Engineer: The target is an HPt domain-containing protein from Desulfobacter: MNFRNIESFLSIDTDEAEKLGRLLAGILTSDLEKIRRGIRENDPESIRFVAHSIKGASGNLGFESLSQLAAVMETRTRAGRLDGLEDLLLEMQHLLEKLEESLSGK

The starting nanobody, numbered sequentially along its chain, is: QLQLVETGGGLVKPGGSLRLSCVVSGFDPDFIYMAWVRQAPGKELEWVSSINLITGRTYYEDSVKGRFTISTDNAKNTLYLQMSSLKPEDTAVYYCARGGGRFSGFDYWGQGTQVTVSS

This is the structural model for those sequences.
């Protein structure tokens, strides 16, 4: 996941794409922690709510893989299923790390 | 209904190569991981490799890293395992399976395909 993909997806300049990338990274940092807490506390509704938010935010910025991971998490928690949520969280955490790497100015 | 059919096994000499295929029918969009598992004679099932179907990220058991490559062709609904530098220890029945993330097990697998590595 690279903030420069926002540039081409929305047809905006690099500075604006970087600002949106940093905003998403901040949102994800907070939201993934809420998901981790929801898993620990066995609270599927809190996870579902956060997953729905991530699905929308990532989709609006053109991050299809992140949006699809969030959609799977939302669907499972809406169905009352808690299996495999840690795997989804790990994959989302990996994508956040890639976004943060792209933002570190290299 | 989900069905998994493995092909491509056979007899090969040490150092040889094979490509296993798994045709997947009954696709489920809630479907994150596919995997290869194997069972050597008299041994338990061993996880070999997994792929995340959403991100394309791949995972390998340590003994196969650098020798095996997992991949997919979404247009053909097919999972592959390219095996190179085969060793007698790789002799097993190989199964295509659904699941195999770090925190999840396997819930479907096929009938398997025999790989025999022998002089």
């Amino acid at each position: 996941m690279n903030f420069r993909n926002i540039e081409s997806f929305l047809s905006i300049d690099t500075d604006e794409a970087e600002k949106l990338g940093r905003l998403l990274a901040g949102i994800l940092t907070s939201d993934l922690e809420k998901i981790r807490r929801g898993i620990r506390e066995n609270d599927p509704e809190s996870i579902r709510f956060v997953a729905h938010s991530i699905k929308g935010a990532s989709g609006n910025l053109g991050f299809e893989s992140l949006s699809q991971l969030a959609a799977v998490m939302e669907t499972r928690t809406r169905a009352g299923r808690l299996d495999g949520l840690e795997d989804l969280l790990l994959e989302m955490q990996h994508l956040l790390e890639k976004l943060e790497e792209s933002l570190s100015g290299k | 209904q989900l069905q998994l059919v493995e092909t491509g096994g056979g007899l090969v000499k040490p150092g040889g190569s094979l490509r296993l295929s798994c045709v997947v029918s009954g696709f489920d969009p809630d479907f994150i991981y596919m995997a290869w598992v194997r069972q050597a004679p008299g041994k338990e099932l061993e996880w070999v490799s997994s792929i995340n179907l959403i991100t394309g990220r791949t995972y390998y058991e340590d003994s196969v890293k650098g020798r095996f490559t997992i991949s997919t062709d979404n247009a053909k609904n097919t999972l592959y395992l390219q095996m190179s530098s085969l060793k007698p220890e790789d002799t097993a029945v190989y199964y295509c399976a659904r699941g195999g993330g770090r925190f999840s097990g396997f819930d479907y697998w096929g009938q398997g395909t025999q790989v025999t590595v022998s002089s």

Analyst: All structures and binding changes here are computed predictions, unconfirmed by measurement.

Engineer: Do the binder mutations Y to H at position 33 and I to Y at position 54 strengthen binding?

Analyst: No, predicted binding weakens. Y33 in CDR1 lies against target D87 and E91, hydrogen-bonding to the latter, while I54 in CDR2 rests on the target's helical S65, Q68 and L69. The candidate has no reliable pose, and neither mutation can be blamed alone.

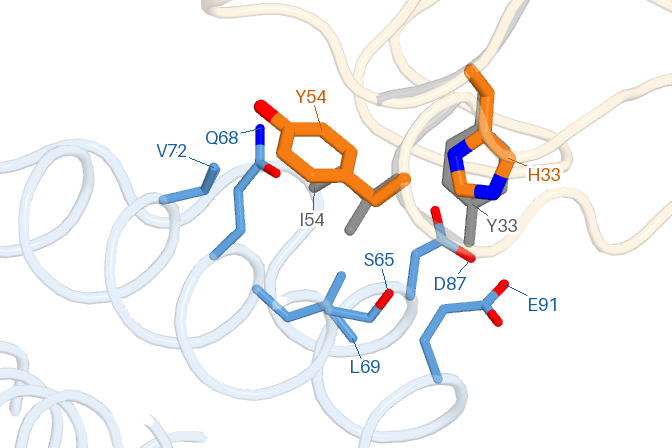
Mutations Y to H at 33 and I to Y at 54 are overlaid on the earlier pose near target L69 and E91, with old side chains gray, new ones orange and target residues blue. Each close-up shows one of several predicted models, with close polar atoms joined by dashes; the text follows the consensus of the predictions, so the two can differ.

Engineer: Could D to P at position 30, with F to Y at position 103, boost affinity?

Analyst: No, predicted affinity falls. Proline removes the charge that pairs D30 with target R76 and R81. Tyrosine adds a hydroxyl to a CDR3 ring touching target E86 and D87. Their placement is uncertain, leaving the cause open.

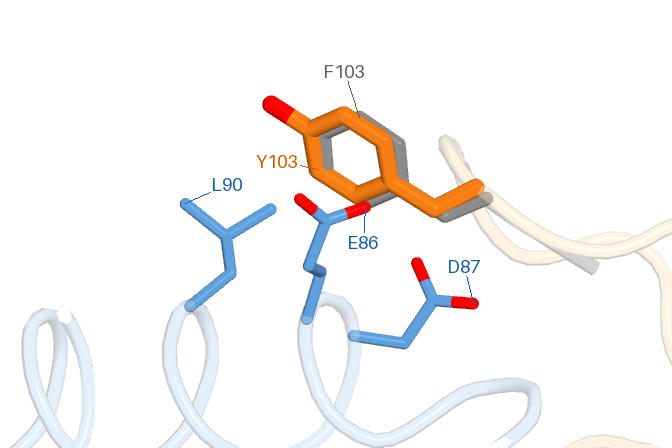
F to Y at 103 appears beside target E86, D87 and L90.

Engineer: Is P to F at position 29, with F to P at position 103, likely to harm binding?

Analyst: Yes, harm is predicted. P29 has no lasting target contact, but F103 makes a backbone hydrogen bond to target D87. Proline might distort that backbone, though no dependable structure shows it.

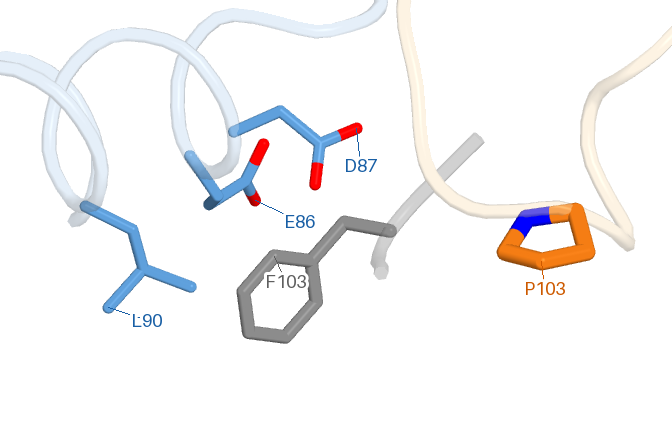
F to P at 103 is overlaid on the earlier pose near target E86 and D87.

Engineer: Does Y to R at position 33 weaken or strengthen the grip?

Analyst: It weakens the predicted grip. Arginine might seem suited to the target's acidic D87 and E91, yet no clear binding arrangement emerges. Positive charge apparently cannot replace tyrosine's ring and hydroxyl.

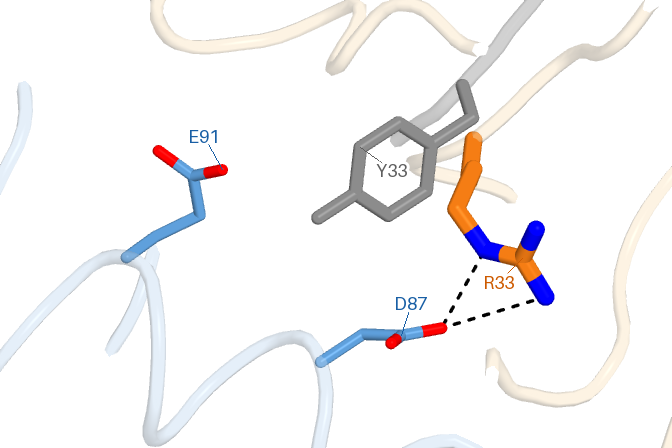
Y to R at 33 is shown with target D87 and E91.

Engineer: Do N to K at position 52 and F to K at position 103 strengthen binding?

Analyst: No, modelled binding gets weaker. N52 in CDR2 hydrogen-bonds to target E91, and lysine may be too long there. With two mutations and an unresolved pose, that remains a guess.

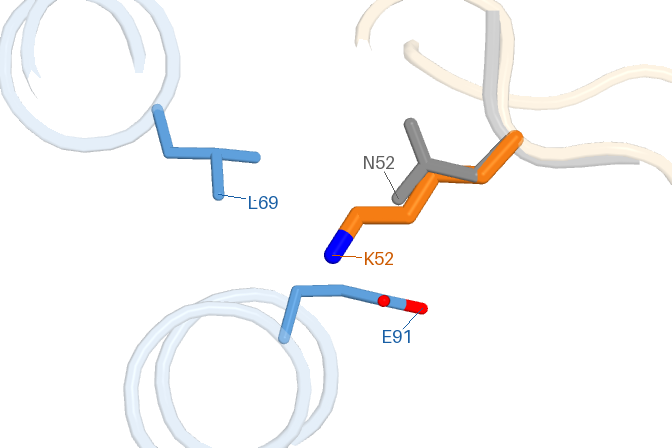
N to K at 52 is overlaid on the earlier pose near target L69 and E91.

Engineer: Could S to E at position 104 boost affinity?

Analyst: No, it is expected to stay level. This CDR3 residue keeps its backbone hydrogen bond to target D87 but trades its side-chain bond for a close approach of like charges. Binder T55 gains contact with target L69. The start remains the best design so far.

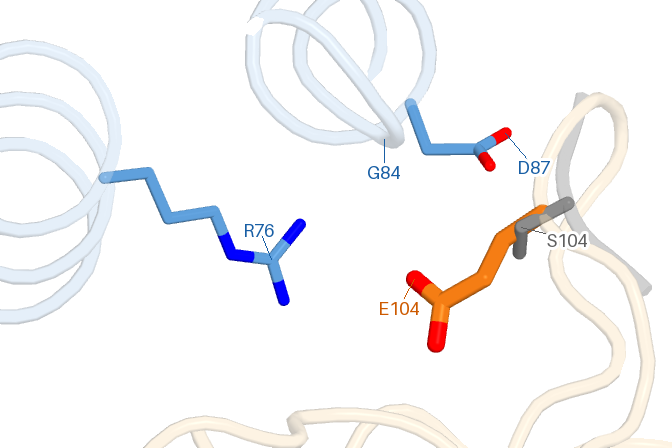
S to E at 104 appears with target R76, G84 and D87.

Engineer: Is G to R at position 100 likely to be harmful?

Analyst: No, a large benefit is predicted. Glycine makes no stable contact, whereas arginine reaches from CDR3 to lie against target R76 and form a salt bridge with D83 in a target loop. Binder R102 also gains a salt bridge to target D87. These gains seem to outweigh the like charges of target R76 and R81, and binder F103's lost contacts. The mutation carries forward.

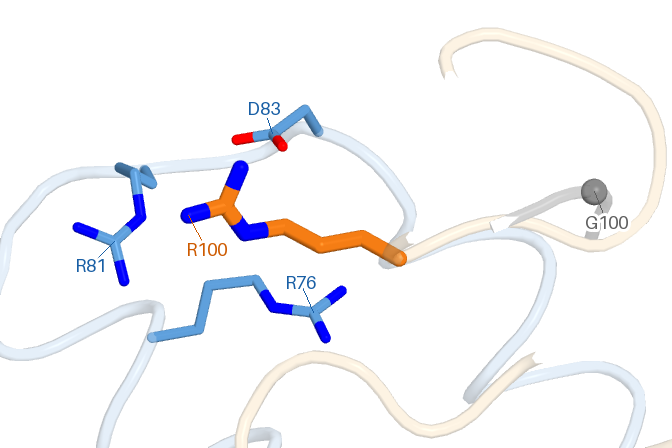
G to R at 100 appears near target R76, R81 and D83, with the earlier binder overlaid on the new pose.

Engineer: Does N to I at position 52 loosen or tighten the grip?

Analyst: It greatly loosens the modelled grip. Isoleucine still touches target E91 but cannot hydrogen-bond to it, and binder Y33 loses its contacts too. Asparagine probably supports a shared polar network.

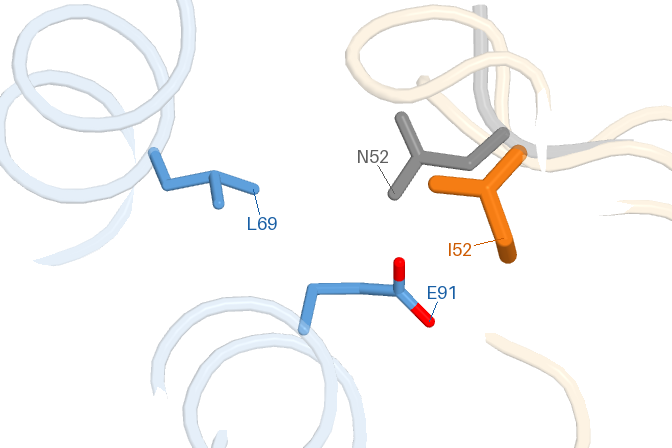
N to I at 52 is drawn beside target L69 and E91.

Engineer: Does Y to D at position 33 strengthen binding?

Analyst: No, computed binding weakens. Aspartate loses tyrosine's contacts with target D87 and E91, and binder N52 loses its hydrogen bond. A short acid seems poorly matched to this acidic helix.

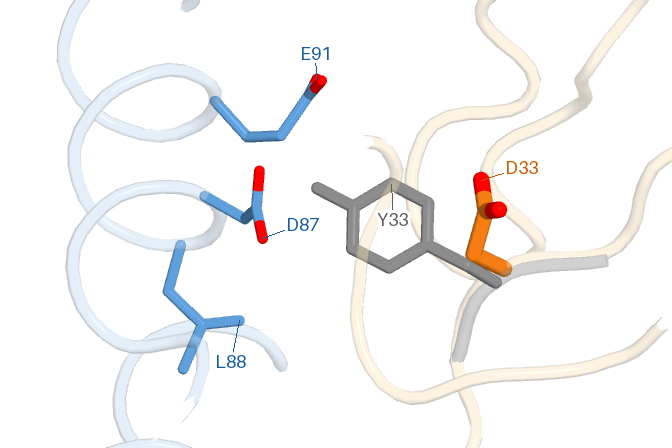
Y to D at 33 appears with target D87, L88 and E91.

Engineer: Could I to A at position 54, with T to L at position 55, boost affinity?

Analyst: No, predicted affinity drops. Alanine keeps the backbone bond to target S65 but packs only against Q68, giving up S65 and L69. Leucine extends position 55's contacts from target L69 to E91 and L95. Lost packing at 54 may dominate, but the effects aren't separated.

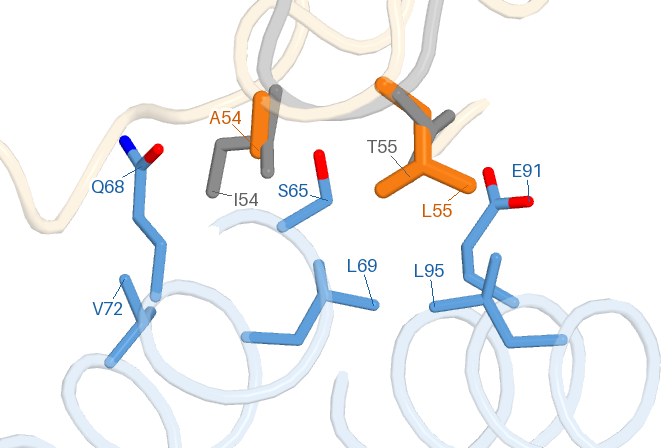
I to A at 54 and T to L at 55 appear with target S65, Q68, L69, E91 and L95.

Engineer: Is D to I at position 30, with Y to M at position 59, likely to be harmful?

Analyst: Yes, predicted binding is far worse. Isoleucine cannot reproduce D30's salt bridges to target R76 and R81, and methionine lacks the hydroxyl linking CDR2's Y59 to target E91. Either loss could matter, and no trustworthy pose emerges.

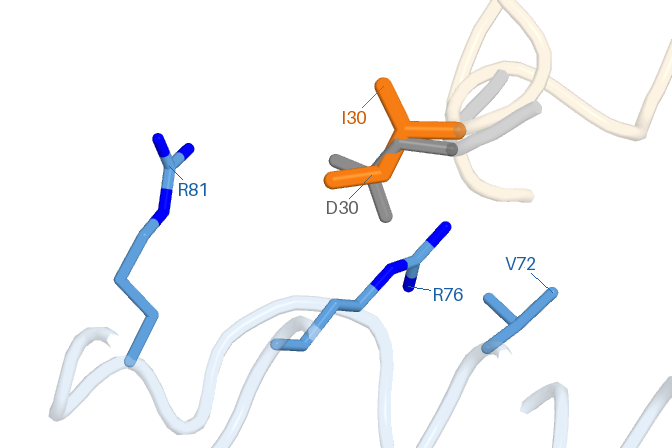
D to I at 30 is shown near target V72, R76 and R81.

Engineer: Does R to D at position 57 weaken or strengthen the grip?

Analyst: It sharply weakens the predicted grip. This CDR2 arginine leans on target H94. Aspartate instead puts negative charge near target E91, so repulsion is a plausible cause.

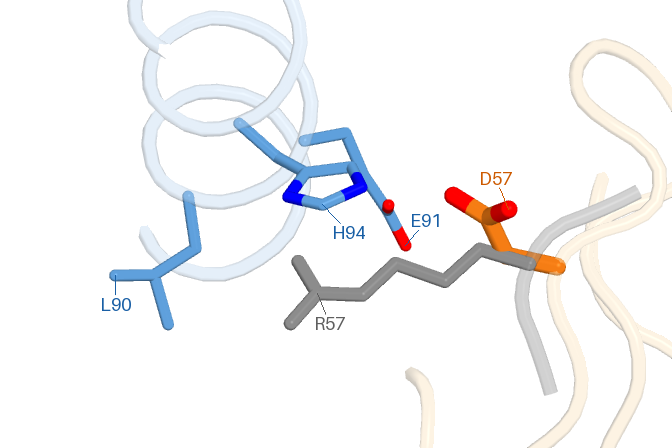
R to D at 57 appears beside target L90, E91 and H94.

Engineer: Does Y to H at position 33, by itself, strengthen binding?

Analyst: No, modelled binding weakens. Histidine holds no persistent target contact, while binder N52 loses its bond to target E91 and binder R102 its salt bridge to target D87. A smaller aromatic ring apparently isn't enough.

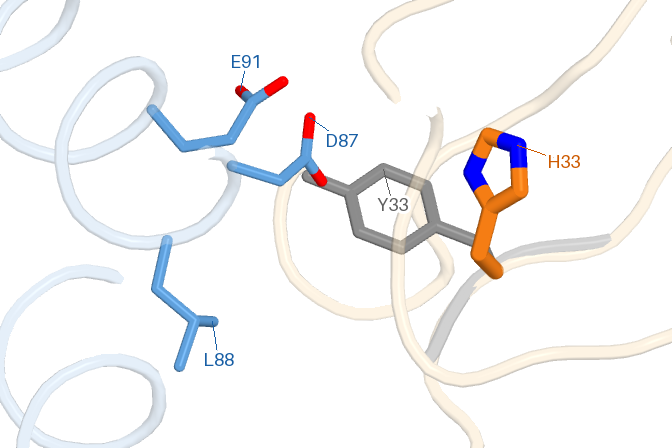
Y to H at 33 is drawn with target D87, L88 and E91.

Engineer: Could R to N at position 57 boost affinity?

Analyst: No, predicted affinity stays about level, so arginine is retained. Asparagine exchanges contact with target H94 for a hydrogen bond to E91. This suggests aspartate's problem is its negative charge, more than the loss of arginine.

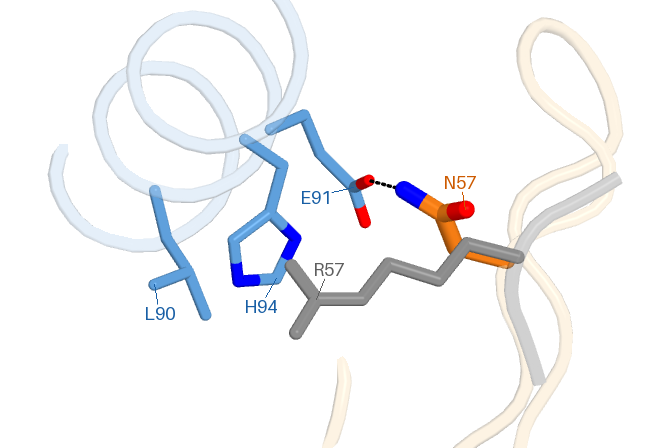
R to N at 57 appears near target L90, E91 and H94.

Engineer: Is I to P at position 32, with F to R at position 103, likely to be harmful?

Analyst: No, a benefit is predicted, and both mutations join R100 in the best design so far. I32 rests on target V72, whereas proline only grazes target R76 and L88. Position 103 has no lasting contact before or after. Binder Y33 gains a hydrogen bond to target D87's backbone and binder T55 one to target E91, although D30 loses its bridge to target R81. The benefit may be indirect, and neither mutation earns sole credit.

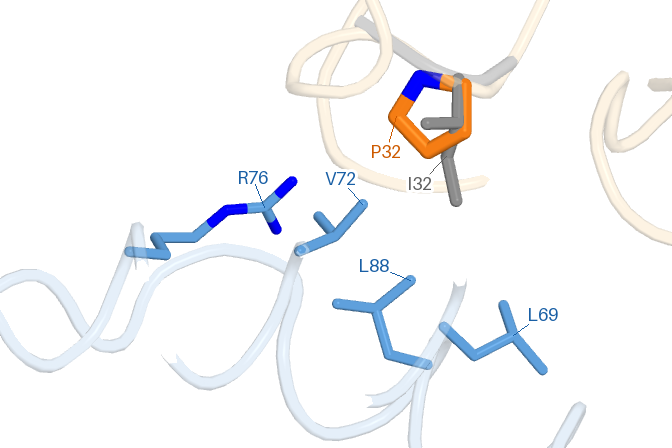
I to P at 32 is shown with target V72, R76 and L88.

Engineer: Do Y to K at position 59 and G to N at position 101 loosen or tighten the grip?

Analyst: They greatly loosen the computed grip. Lysine loses tyrosine's contacts with target L90 and E91. Asparagine bonds to the backbone of target G84, a residue glycine only brushes. Binder Y33 and N52 also lose contacts with target E91, which a new salt bridge from binder R57 apparently cannot offset.

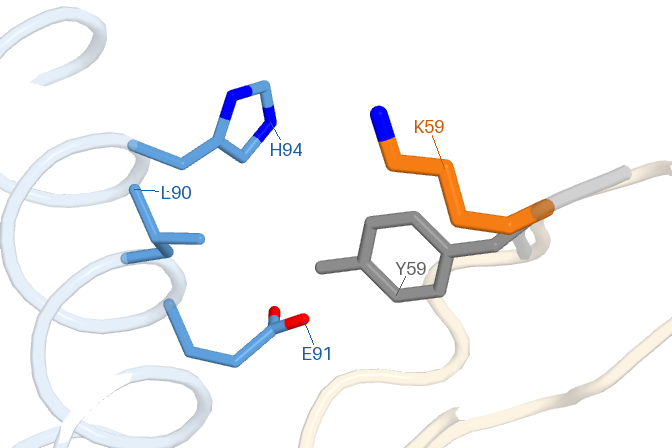
Y to K at 59 appears beside target L90, E91 and H94.

Engineer: Does Y to L at position 33 strengthen binding?

Analyst: No, predicted binding is much weaker. Leucine offers bulk but cannot make tyrosine's hydrogen bonds to target D87 and E91. That explanation is tentative, since the candidate cannot be placed reliably.

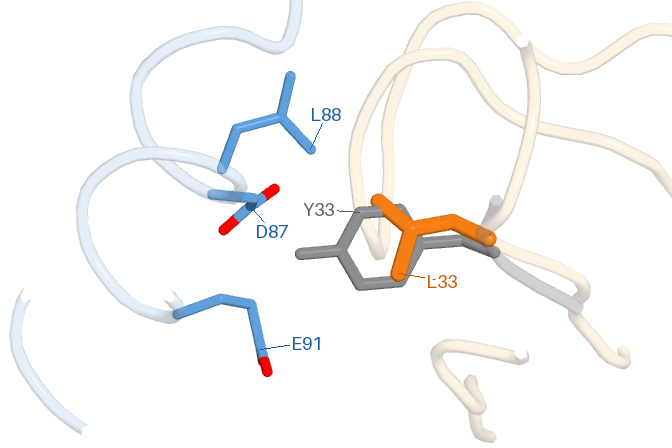
Y to L at 33 is shown near target D87, L88 and E91.

Engineer: Could N to R at position 52, with G to S at position 101, boost affinity?

Analyst: No, a large drop is predicted. Arginine may crowd the site where N52 bonds to target E91, and serine may constrain CDR3 near target G84 and D87. No credible pose settles it.

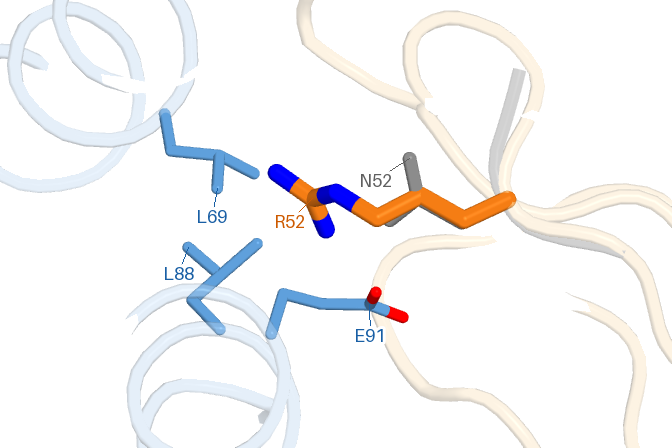
N to R at 52 is overlaid on the earlier pose near target L69, L88 and E91.

Engineer: Which candidate ranks best overall?

Analyst: The one combining I to P at position 32, G to R at position 100 and F to R at position 103, predicted to bind far better than the start: QLQLVETGGGLVKPGGSLRLSCVVSGFDPDFPYMAWVRQAPGKELEWVSSINLITGRTYYEDSVKGRFTISTDNAKNTLYLQMSSLKPEDTAVYYCARGRGRRSGFDYWGQGTQVTVSS

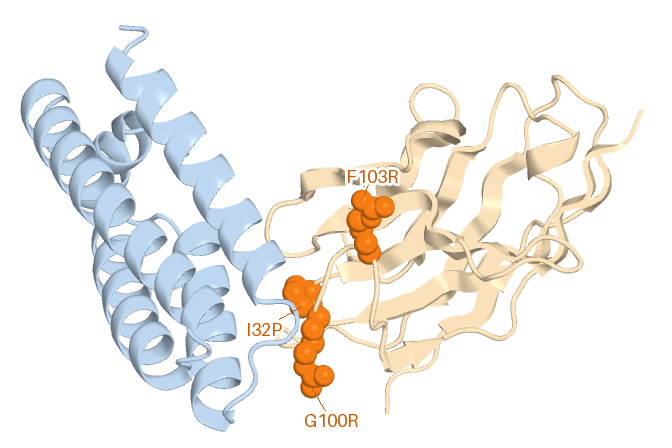
The final complex shows the target in pale blue, the binder in pale orange and the mutated side chains as orange spheres.

Engineer: What does this target want from a binder?

Analyst: The predictions favor hydrogen-bond donors around target E91: binder Y33, N52, T55 and Y59, with single mutations supporting tyrosine at 33 and asparagine at 52. They also favor complementary charges, pairing binder D30, R100 and R102 with target R76, D83 and D87 respectively, and apparently hydrophobic packing from I54 against target L69. Position 57 accepts arginine or neutral asparagine. They disfavor acids at 33 or 57, every tested replacement of Y33, and a side chain at 52 that cannot hydrogen-bond.